The surface this binder covers is mixed. Helices supply charged and polar side chains, and between them lie small nonpolar patches and loops whose backbone is open to hydrogen bonds. It belongs to the DNA-directed RNA polymerase subunit alpha C-terminal domain-containing protein from Paracoccus, and the chain shown may be only one domain of it. The binder is an antibody Fv, a VH paired with a VL. Everything here, structures and outcomes alike, comes from computational prediction at the binding interface, not from measurement.

Target sequence: MTGPQDPAASPPQTDDQTAPVRADGGRIRSDAMAQAMQQFVQAGAYHRVAVKHLVLSARAREGLIRLGVENLQQLVDASDADLAREHLLDADSIAEIRAEQRRILPV

Starting binder, VH and VL: VH: EVQLVESGGSVVQPGRALRLSCAASGITFSGGRMYWVRQAPGKGLEWLGVIIPNINITYYADSVKGRFTISRDNSKNTLYLQMNSLRIEDTAVYYCAKYLFLSIRGNLYRLVWGQGTTVTVSS VL: QSVLTQPRSVSGSPGQSVTISCTGTSSAVGGFDSVSWYQQHPGKAPKFMIYDVSKRASGVPDRFSGSKSGNTASLIISGLQAEDEADYYCSSDGPYFRLVFGGGTQLTVL

Predicted structure:
Amino acid sequence: MTGPQDPAASPPQTDDQTAPVRADGGRIRSDAMAQAMQQFVQAGAYHRVAVKHLVLSARAREGLIRLGVENLQQLVDASDADLAREHLLDADSIAEIRAEQRRILPV
Amino acid sequence: EVQLVESGGSVVQPGRALRLSCAASGITFSGGRMYWVRQAPGKGLEWLGVIIPNINITYYADSVKGRFTISRDNSKNTLYLQMNSLRIEDTAVYYCAKYLFLSIRGNLYRLVWGQGTTVTVSS
Amino acid sequence: QSVLTQPRSVSGSPGQSVTISCTGTSSAVGGFDSVSWYQQHPGKAPKFMIYDVSKRASGVPDRFSGSKSGNTASLIISGLQAEDEADYYCSSDGPYFRLVFGGGTQLTVL
Repeated sequence: MTGPQDPAASPPQTDDQTAPVRADGGRIRSDAMAQAMQQFVQAGAYHRVAVKHLVLSARAREGLIRLGVENLQQLVDASDADLAREHLLDADSIAEIRAEQRRILPV
Repeated sequence: EVQLVESGGSVVQPGRALRLSCAASGITFSGGRMYWVRQAPGKGLEWLGVIIPNINITYYADSVKGRFTISRDNSKNTLYLQMNSLRIEDTAVYYCAKYLFLSIRGNLYRLVWGQGTTVTVSS
Repeated sequence: QSVLTQPRSVSGSPGQSVTISCTGTSSAVGGFDSVSWYQQHPGKAPKFMIYDVSKRASGVPDRFSGSKSGNTASLIISGLQAEDEADYYCSSDGPYFRLVFGGGTQLTVL
């Protein structure tokens, strides 16, 4: 039973103990990147929090990639008008992005 | 051309309150970090706090936390600094500054500064 | 709170080069990844000069350049002119969008 309304609880990677990762390091790089991103979020180093690790729909993620938004600090500094220059980022996508920002940033 | 103009600086007694304004022109507030920074006479620059307007989150320097509050009014395109329980050491020129992207790709931006408003706290 | 250390003053002659250093003392979480430099003439607001270590702000002459090695950033001013006499501040990003300033360096052009 999935809980789609809590994107932060998504398990994009698993730390299961079953299988080693391949030599190209797909799982190992993914796990190390998740740990590093969590450390940066906890430390408030938002320029080191990559956009690819935010919990976003495919449309929102692709729109940010096309604009060249790479990290959370750039995303925070981008206006809604800046984001809207990309056609993929309609009003609903921008609202989604801002909700994810609020979820990550401490209140 | 984007411009920031601070106002509301005056001479006040210790323990009083004062509200500073930072009016933006040439842009409407829609995103990007905004800062309050001060400079005491003959001293360096001191960061006071930041607001992230598109999600209305604020962070403060320890020296002012609990006494100062940053807010904004989008209808007036104005940023505020509410200063309570003012102390003699709060005497300074107060600046606002705004982060503006020129180009997201390549990470090209400006930090636009206002001209400052002077607050003097004396008995 | 992080501290950025700058020399109190530096001096140079017209046409020479000077370097102003900015050293971080306590950041372990990448607070020195992005360093900015500001020029301030007496009675004026700071002017945004260099950002992201080495990028020049619009309208800043290319005789102003920035670099970084480890926890020390440098502002290099070549072809020194009388108008360059000012105070210079560095800043770095701190945690949670905080901004940390150096203490400032007074540049005198002799």

Residues are numbered sequentially along each chain, not by an antibody scheme. In the starting model, VL lies over the target's Gln42 to Arg48, while VH reaches Arg66, Val69, the stretch from Gln73 to Ala78, and the helix carrying Arg98, Gln101 and Arg102. Both chains meet near Leu105 and Pro106. The parent sequence is always the best design so far, and a variant replaces it only when it is predicted to be better.

Take a variant with VH Y99F and VL D33Y, G94S and F97I. In the parent sequence, VH Tyr99 packs against the target's Asp77, and VL Asp33 hydrogen-bonds to His47 and forms a salt bridge with Arg48. VL Gly94 sits loosely near Gly44, and VL Phe97 covers Tyr46, Gln73, Val76 and Leu105. Does this set give the binder better affinity for the target than the parent sequence has? No, the predicted affinity is much poorer. Phe99 keeps Asp77 and Tyr33 keeps His47, but the salt bridge is gone, Ser94 makes no steady contact, and Ile97 reaches only Tyr46. The pose also shifts. Lost charge pairing and lost nonpolar cover may both matter, though the set cannot separate them.

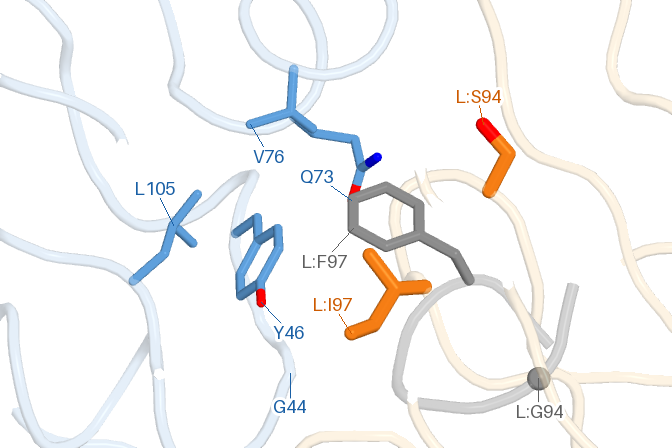
Close-up of VL F97I and G94S, with the old side chains gray, the new ones orange and the target's Gly44, Tyr46, Gln73, Val76 and Leu105 blue. The close-ups each come from a single predicted structure, whose polar contacts are dashed; the description keeps to bonds found in a majority of the models.

Next, the parent sequence takes VH G31P, R33N and I57F with VL P95L. VH Gly31 lies at the edge of contact with Asp77, Ala78 and Ser79. VH Arg33 packs on Gln73 and Asp77 and forms a salt bridge with Asp77. VH Ile57 touches Leu105, and VL Pro95 touches Gly44. What happens to binding in this variant? It likely goes down, and by a large margin. The model finds no placement it can trust, so no new contacts can be read. Asn33 has no charge to pair with Asp77, which may contribute, but four mutations share the result.

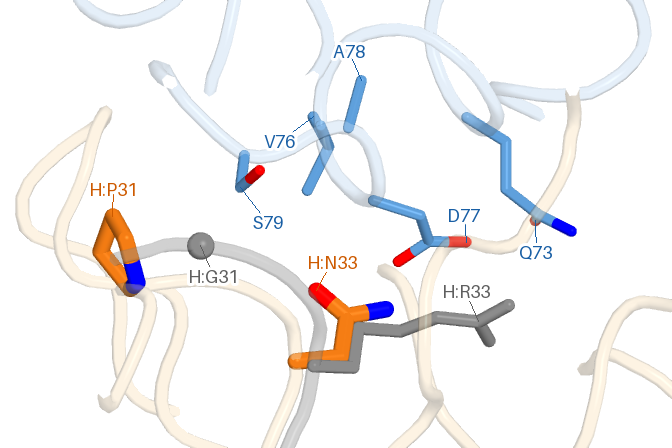
Close-up of VH R33N and G31P, the variant laid onto the earlier design's pose, with the target's Gln73, Val76, Asp77, Ala78 and Ser79.

Now a single mutation, VL F97V, at the residue that packs on Tyr46, Gln73, Val76 and Leu105. Will it let the binder engage the target more strongly? No, far less strongly, by prediction. Val97 still packs on Tyr46 and adds a backbone hydrogen bond to it, but the other three contacts vanish. The likely reason is size: valine is too small to cover the patch that phenylalanine fills.

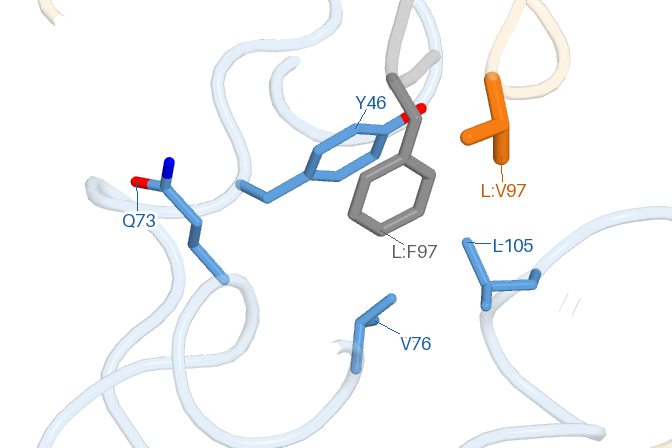
Close-up of VL F97V with the target's Tyr46, Gln73, Val76 and Leu105.

The same VL position can also take an acid, F97D, in place of the ring resting on Tyr46, Gln73, Val76 and Leu105. Does this variant have better affinity than the parent sequence? No, much poorer affinity is predicted. The binder no longer settles into a reliable pose. Aspartate is small and negatively charged, which probably suits this largely nonpolar spot badly.

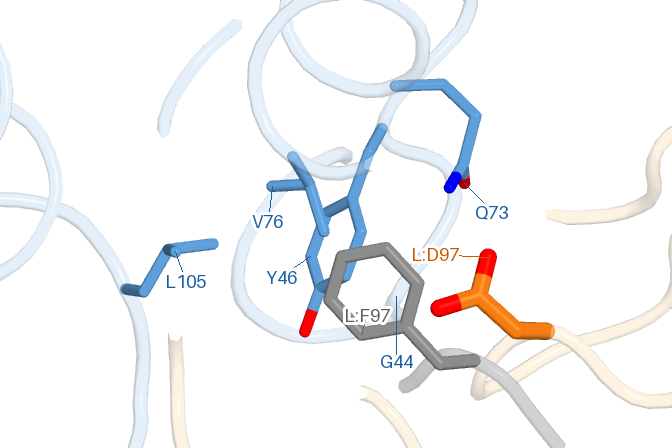
Close-up of VL F97D with the target's Gly44, Tyr46, Gln73, Val76 and Leu105.

One residue earlier in VL, consider Y96K. Tyr96 hydrogen-bonds through its side chain to the backbone of Gln42, shares a backbone-to-backbone hydrogen bond with Gly44, and packs on Ala43, Gly44, Tyr46 and Pro106. What happens to binding in the Y96K variant? It likely goes up, and the mutation is carried forward. Lys96 keeps Pro106 and makes a backbone hydrogen bond to Tyr46. That is a shorter list than before, so the contacts do not explain the gain.

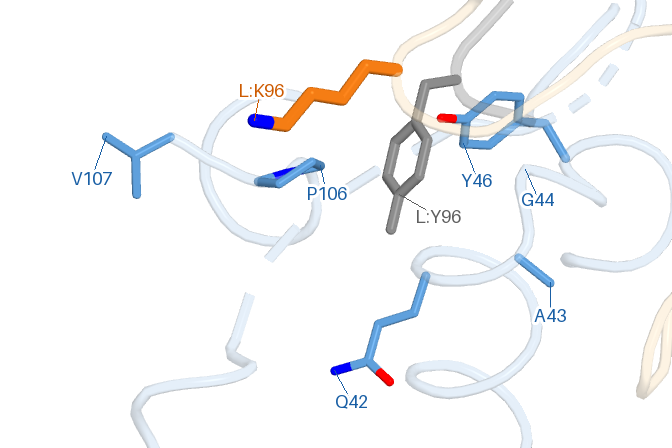
Close-up of VL Y96K with the target's Gln42, Ala43, Gly44, Tyr46, Pro106 and Val107.

In the new parent sequence, VH Asn54 packs on Arg98, and its side chain hydrogen-bonds to the backbone of Ala78. Will N54S let the binder engage the target more strongly? Yes, more strongly, according to the model, so Ser54 joins Lys96 in the parent sequence. The shorter serine side chain hydrogen-bonds to the backbone of Val76 instead. One polar contact replaces another, which leaves the reason for the improvement open.

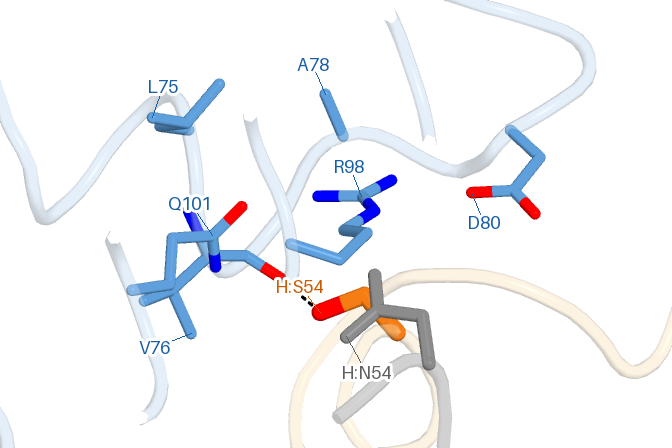
Close-up of VH N54S with the target's Leu75, Val76, Ala78, Asp80, Arg98 and Gln101.

Suppose a variant combines VH I52L, S54N and F101R with VL K96Y. Ile52 packs on Val76, Ser54 hydrogen-bonds to that residue's backbone, and Phe101 covers Gln74, Asp77 and Ala78. Lys96 contacts Tyr46, Pro106 and Val107. Does this variant have better affinity than the parent sequence? No, its computed affinity is much poorer. Leu52 keeps Val76, and Asn54 and Tyr96 regain their earlier contacts, but Arg101 is left with only a loose approach to Gln74 and Asp77. Undoing two helpful mutations may hurt, yet no single change can be blamed.

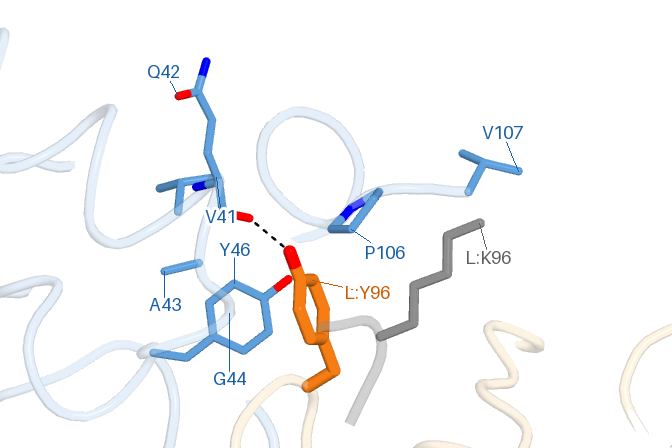
Close-up of VL K96Y with the target's Val41, Gln42, Ala43, Gly44, Tyr46, Pro106 and Val107.

VH Arg110 makes no steady contact with the target. What happens to binding in the R110E variant, where its charge is reversed? It likely stays put, and the parent sequence is kept. Glu110 makes no steady contact either, so the small effect probably reflects distance from the interface.

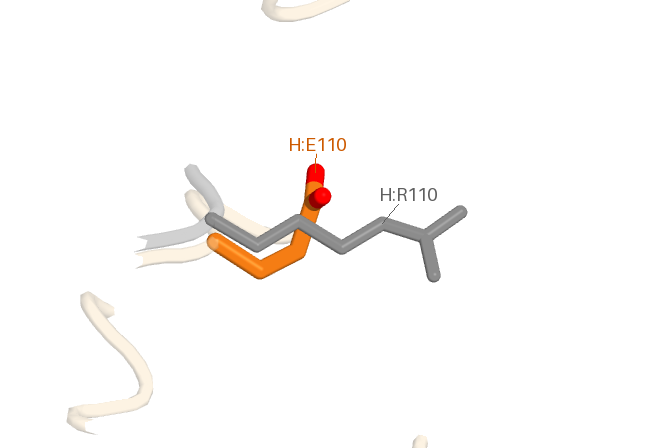
Close-up of VH R110E, with no target residue close enough to be drawn.

VH Tyr59 packs on the target's Pro106, and its side chain hydrogen-bonds to that residue's backbone. Will Y59K let the binder engage the target more strongly? No, much less strongly, the model suggests. Lys59 has no steady contact, the pose shifts, and Ser54 loses its hydrogen bond to Val76. Lysine can form hydrogen bonds but has no aromatic ring to lay against proline, which may be what is missed.

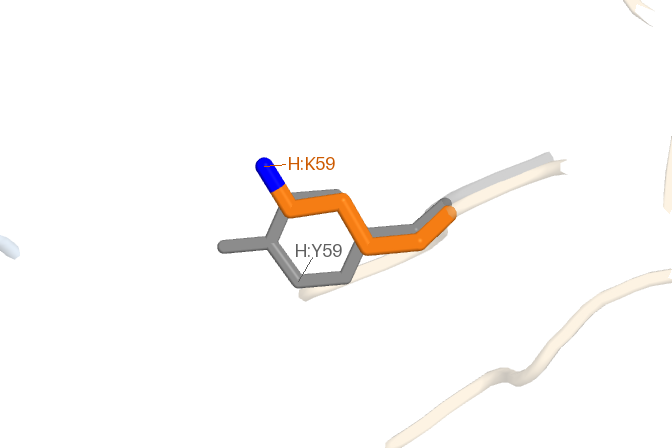
Close-up of VH Y59K, the old binder laid onto the new pose, with no target residue close enough to be drawn.

Another variant carries VH I55L, Y99L and F101L with VL G31D. Ile55 packs on Arg98, Gln101 and Arg102 and makes a backbone hydrogen bond to Arg102. Phe101 covers Gln74, Asp77 and Ala78, while Tyr99 and VL Gly31 have no steady contact in this parent sequence. Does the set give better affinity than the parent sequence has? Yes, better affinity is predicted, and all four mutations are carried forward. Leu55 keeps every contact of Ile55, Leu99 gains Asp77, and Leu101 retains only Ala78. VL Asp31 packs on Ala45, hydrogen-bonds to His47 and forms a salt bridge with Arg48. That new charge pairing is a plausible contributor, though the gain belongs to the set.

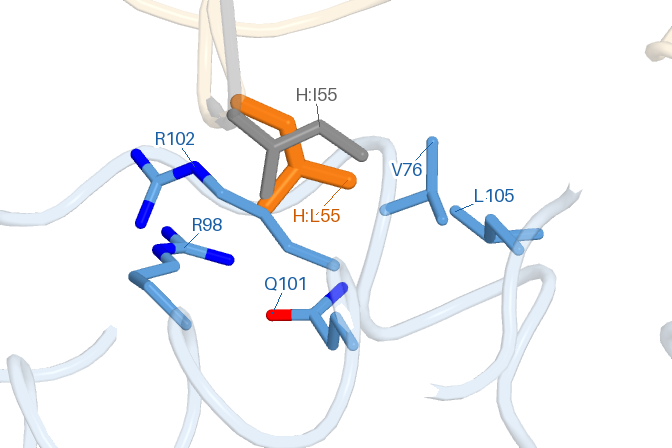
Close-up of VH I55L with the target's Val76, Arg98, Gln101, Arg102 and Leu105.

VH Asn107 hydrogen-bonds to Gln73 and packs on Gln74. What happens to binding in the N107D variant? It likely goes down, clearly though not drastically. Asp107 only grazes Gln74, and across the interface VL Asp31 trades its salt bridge with Arg48 for a backbone hydrogen bond. The lost hydrogen bond to Gln73 is a likely part of the cost; asparagine's neutral amide seems to suit this polar spot better than a charged acid.

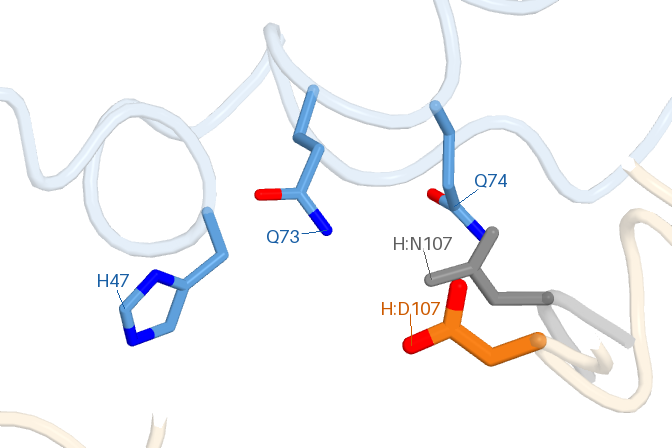
Close-up of VH N107D with the target's His47, Gln73 and Gln74.

Now combine VH L55S, Y59D and L101K with VL D31V. Leu55 lies on Arg98, Gln101 and Arg102, Tyr59 holds Pro106, Leu101 touches Ala78, and VL Asp31 pairs with Arg48. Will this variant engage the target more strongly? No, far less strongly, by prediction. Ser55 keeps only a hydrogen bond to Gln101, Lys101 moves to Asp77, and neither Asp59 nor Val31 makes steady contact. The pose shifts too. Several anchors go at once, so the loss cannot be divided among them.

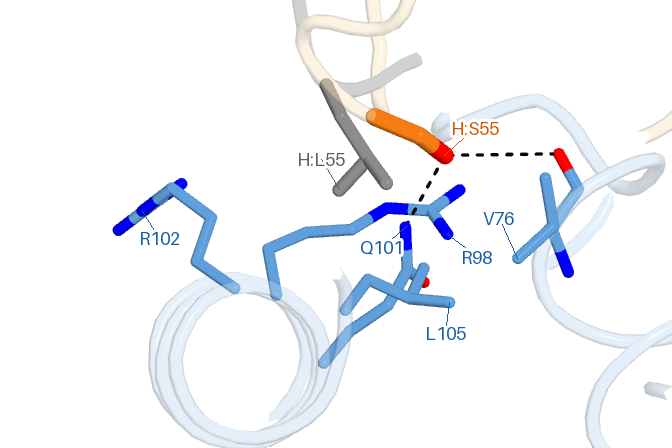
Close-up of VH L55S with the target's Val76, Arg98, Gln101, Arg102 and Leu105.

VH Gly31 just reaches Asp77 and Ser79. Does G31N give the binder better affinity than the parent sequence has? No, about equal affinity is predicted, and glycine stays. Asn31 does gain a hydrogen bond to Asp82, but this polar contact at the edge seems to add little.

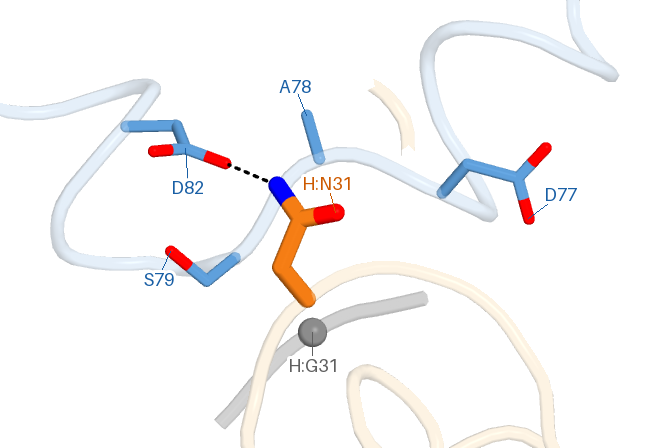
Close-up of VH G31N with the target's Asp77, Ala78, Ser79 and Asp82.

The next variant has VH L55Y, R105Q and N107S with VL F97D. Besides the contacts already described for Leu55, Asn107 and Phe97, VH Arg105 packs on Gly68, and its side chain hydrogen-bonds to the backbone of Arg66. What happens to binding? It likely goes down, and steeply. No dependable pose emerges, so the new side chains cannot be assigned contacts. F97D was also predicted to be harmful alone, in an earlier parent sequence, and may weigh heavily here; the other three remain unresolved.

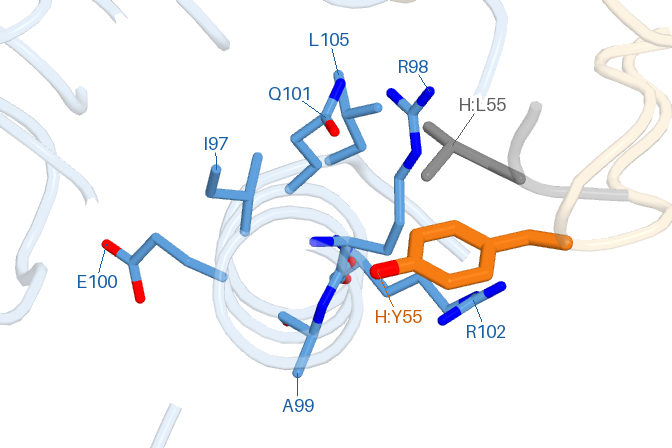
Close-up of VH L55Y, the variant laid onto the earlier design's pose, with the target's Ile97, Arg98, Ala99, Glu100, Gln101, Arg102 and Leu105.

VH Ser54 hydrogen-bonds to the backbone of Val76. Will S54M let the binder engage the target more strongly? No, about as strongly, in the model's estimate, so serine stays. Met54 gives up that hydrogen bond and packs on Ser79, Asp80 and Arg98. The added packing may roughly offset the lost polar contact.

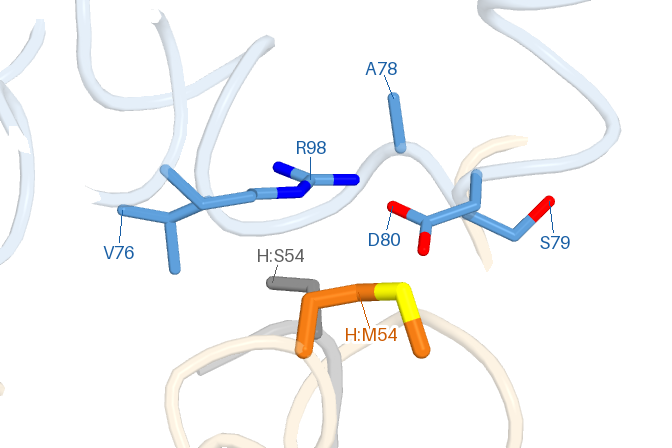
Close-up of VH S54M with the target's Val76, Ala78, Ser79, Asp80 and Arg98.

Consider VH G31Y and Y59L together with VL G30V and F97Y. VH Gly31 is at the edge of the interface, Tyr59 holds Pro106, VL Gly30 shares a backbone-to-backbone hydrogen bond with Ala43, and Phe97 packs on Tyr46, Val76 and Leu105. Does this variant have better affinity than the parent sequence? No, much poorer affinity is expected. Again the model gives no pose to rely on. Leu59 lacks tyrosine's hydroxyl and ring, a possible factor, but the four effects cannot be separated.

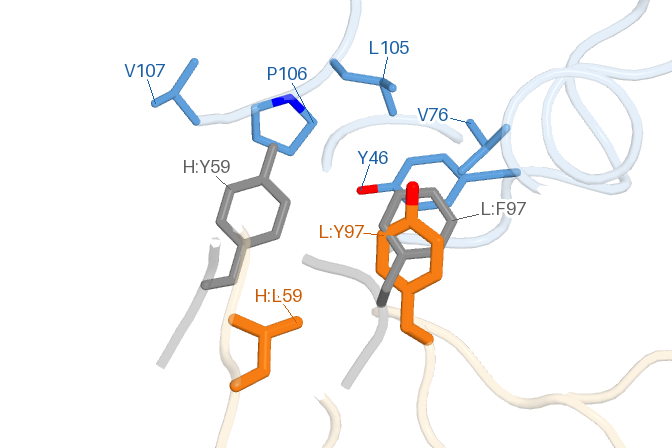
Close-up of VL F97Y and VH Y59L with the target's Tyr46, Val76, Leu105, Pro106 and Val107.

Finally, VH Tyr59 alone becomes isoleucine, Y59I, replacing the side chain that packs on Pro106 and hydrogen-bonds to its backbone. What happens to binding? It likely goes down, by a large margin. Ile59 merely skims Val107, the pose shifts, and VH Gly32 and Ile52 lose their contacts with Asp77 and Val76. A nonpolar side chain without ring or hydroxyl apparently cannot stand in for tyrosine.

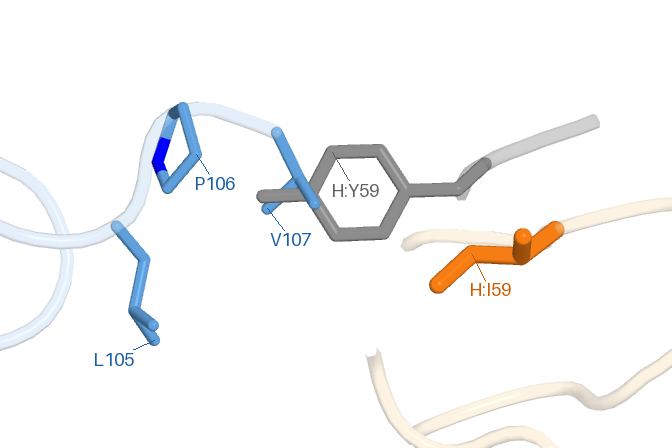
Close-up of VH Y59I with the target's Leu105, Pro106 and Val107.

The overall best is therefore the parent sequence that has stood since the three VH leucines and VL Asp31 came in. It carries VH N54S, I55L, Y99L and F101L with VL G31D and Y96K, and is predicted to bind far better than the starting design.

Final binder, VH and VL: VH: EVQLVESGGSVVQPGRALRLSCAASGITFSGGRMYWVRQAPGKGLEWLGVIIPSLNITYYADSVKGRFTISRDNSKNTLYLQMNSLRIEDTAVYYCAKLLLLSIRGNLYRLVWGQGTTVTVSS VL: QSVLTQPRSVSGSPGQSVTISCTGTSSAVGDFDSVSWYQQHPGKAPKFMIYDVSKRASGVPDRFSGSKSGNTASLIISGLQAEDEADYYCSSDGPKFRLVFGGGTQLTVL

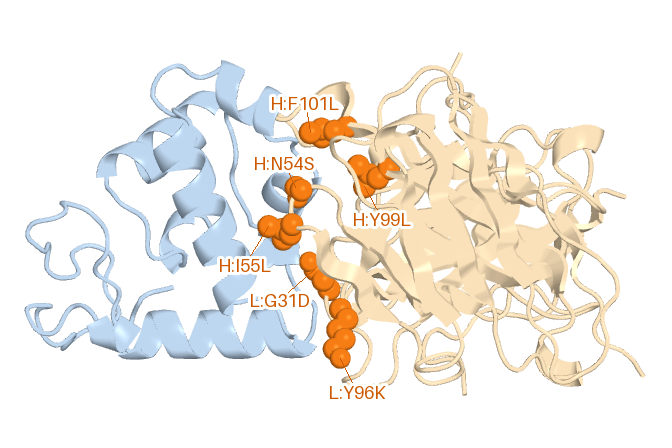
The whole final complex, target pale blue and binder pale orange, with the side chains that differ from the start as orange spheres.

What does this target want from a binder? The predictions most clearly favor two aromatic anchors. VL 97 should be phenylalanine, over Tyr46, Val76 and Leu105: valine and aspartate each fail alone, and isoleucine and tyrosine appear only in losing sets. VH 59 should be tyrosine, at Pro106, since neither lysine nor isoleucine replaces it.

Around these anchors, the predictions favor a neutral asparagine at VH 107 over aspartate, lysine at VL 96 over tyrosine, and serine at VH 54 over asparagine, with methionine about equal to serine. Charge pairing looks useful where VH Arg33 meets Asp77 and VL Asp31 meets Arg48, but both were tested only in sets. The same doubt covers leucine at VH 55, lying along Arg98, Gln101 and Arg102, and VH Arg105 near Arg66.

What to avoid is shrinking or charging the aromatic anchors, or changing several contact residues at once. VH 110, which lies away from the target, tolerates a reversed charge, and VH 31 accepts asparagine, but neither change is predicted to improve binding.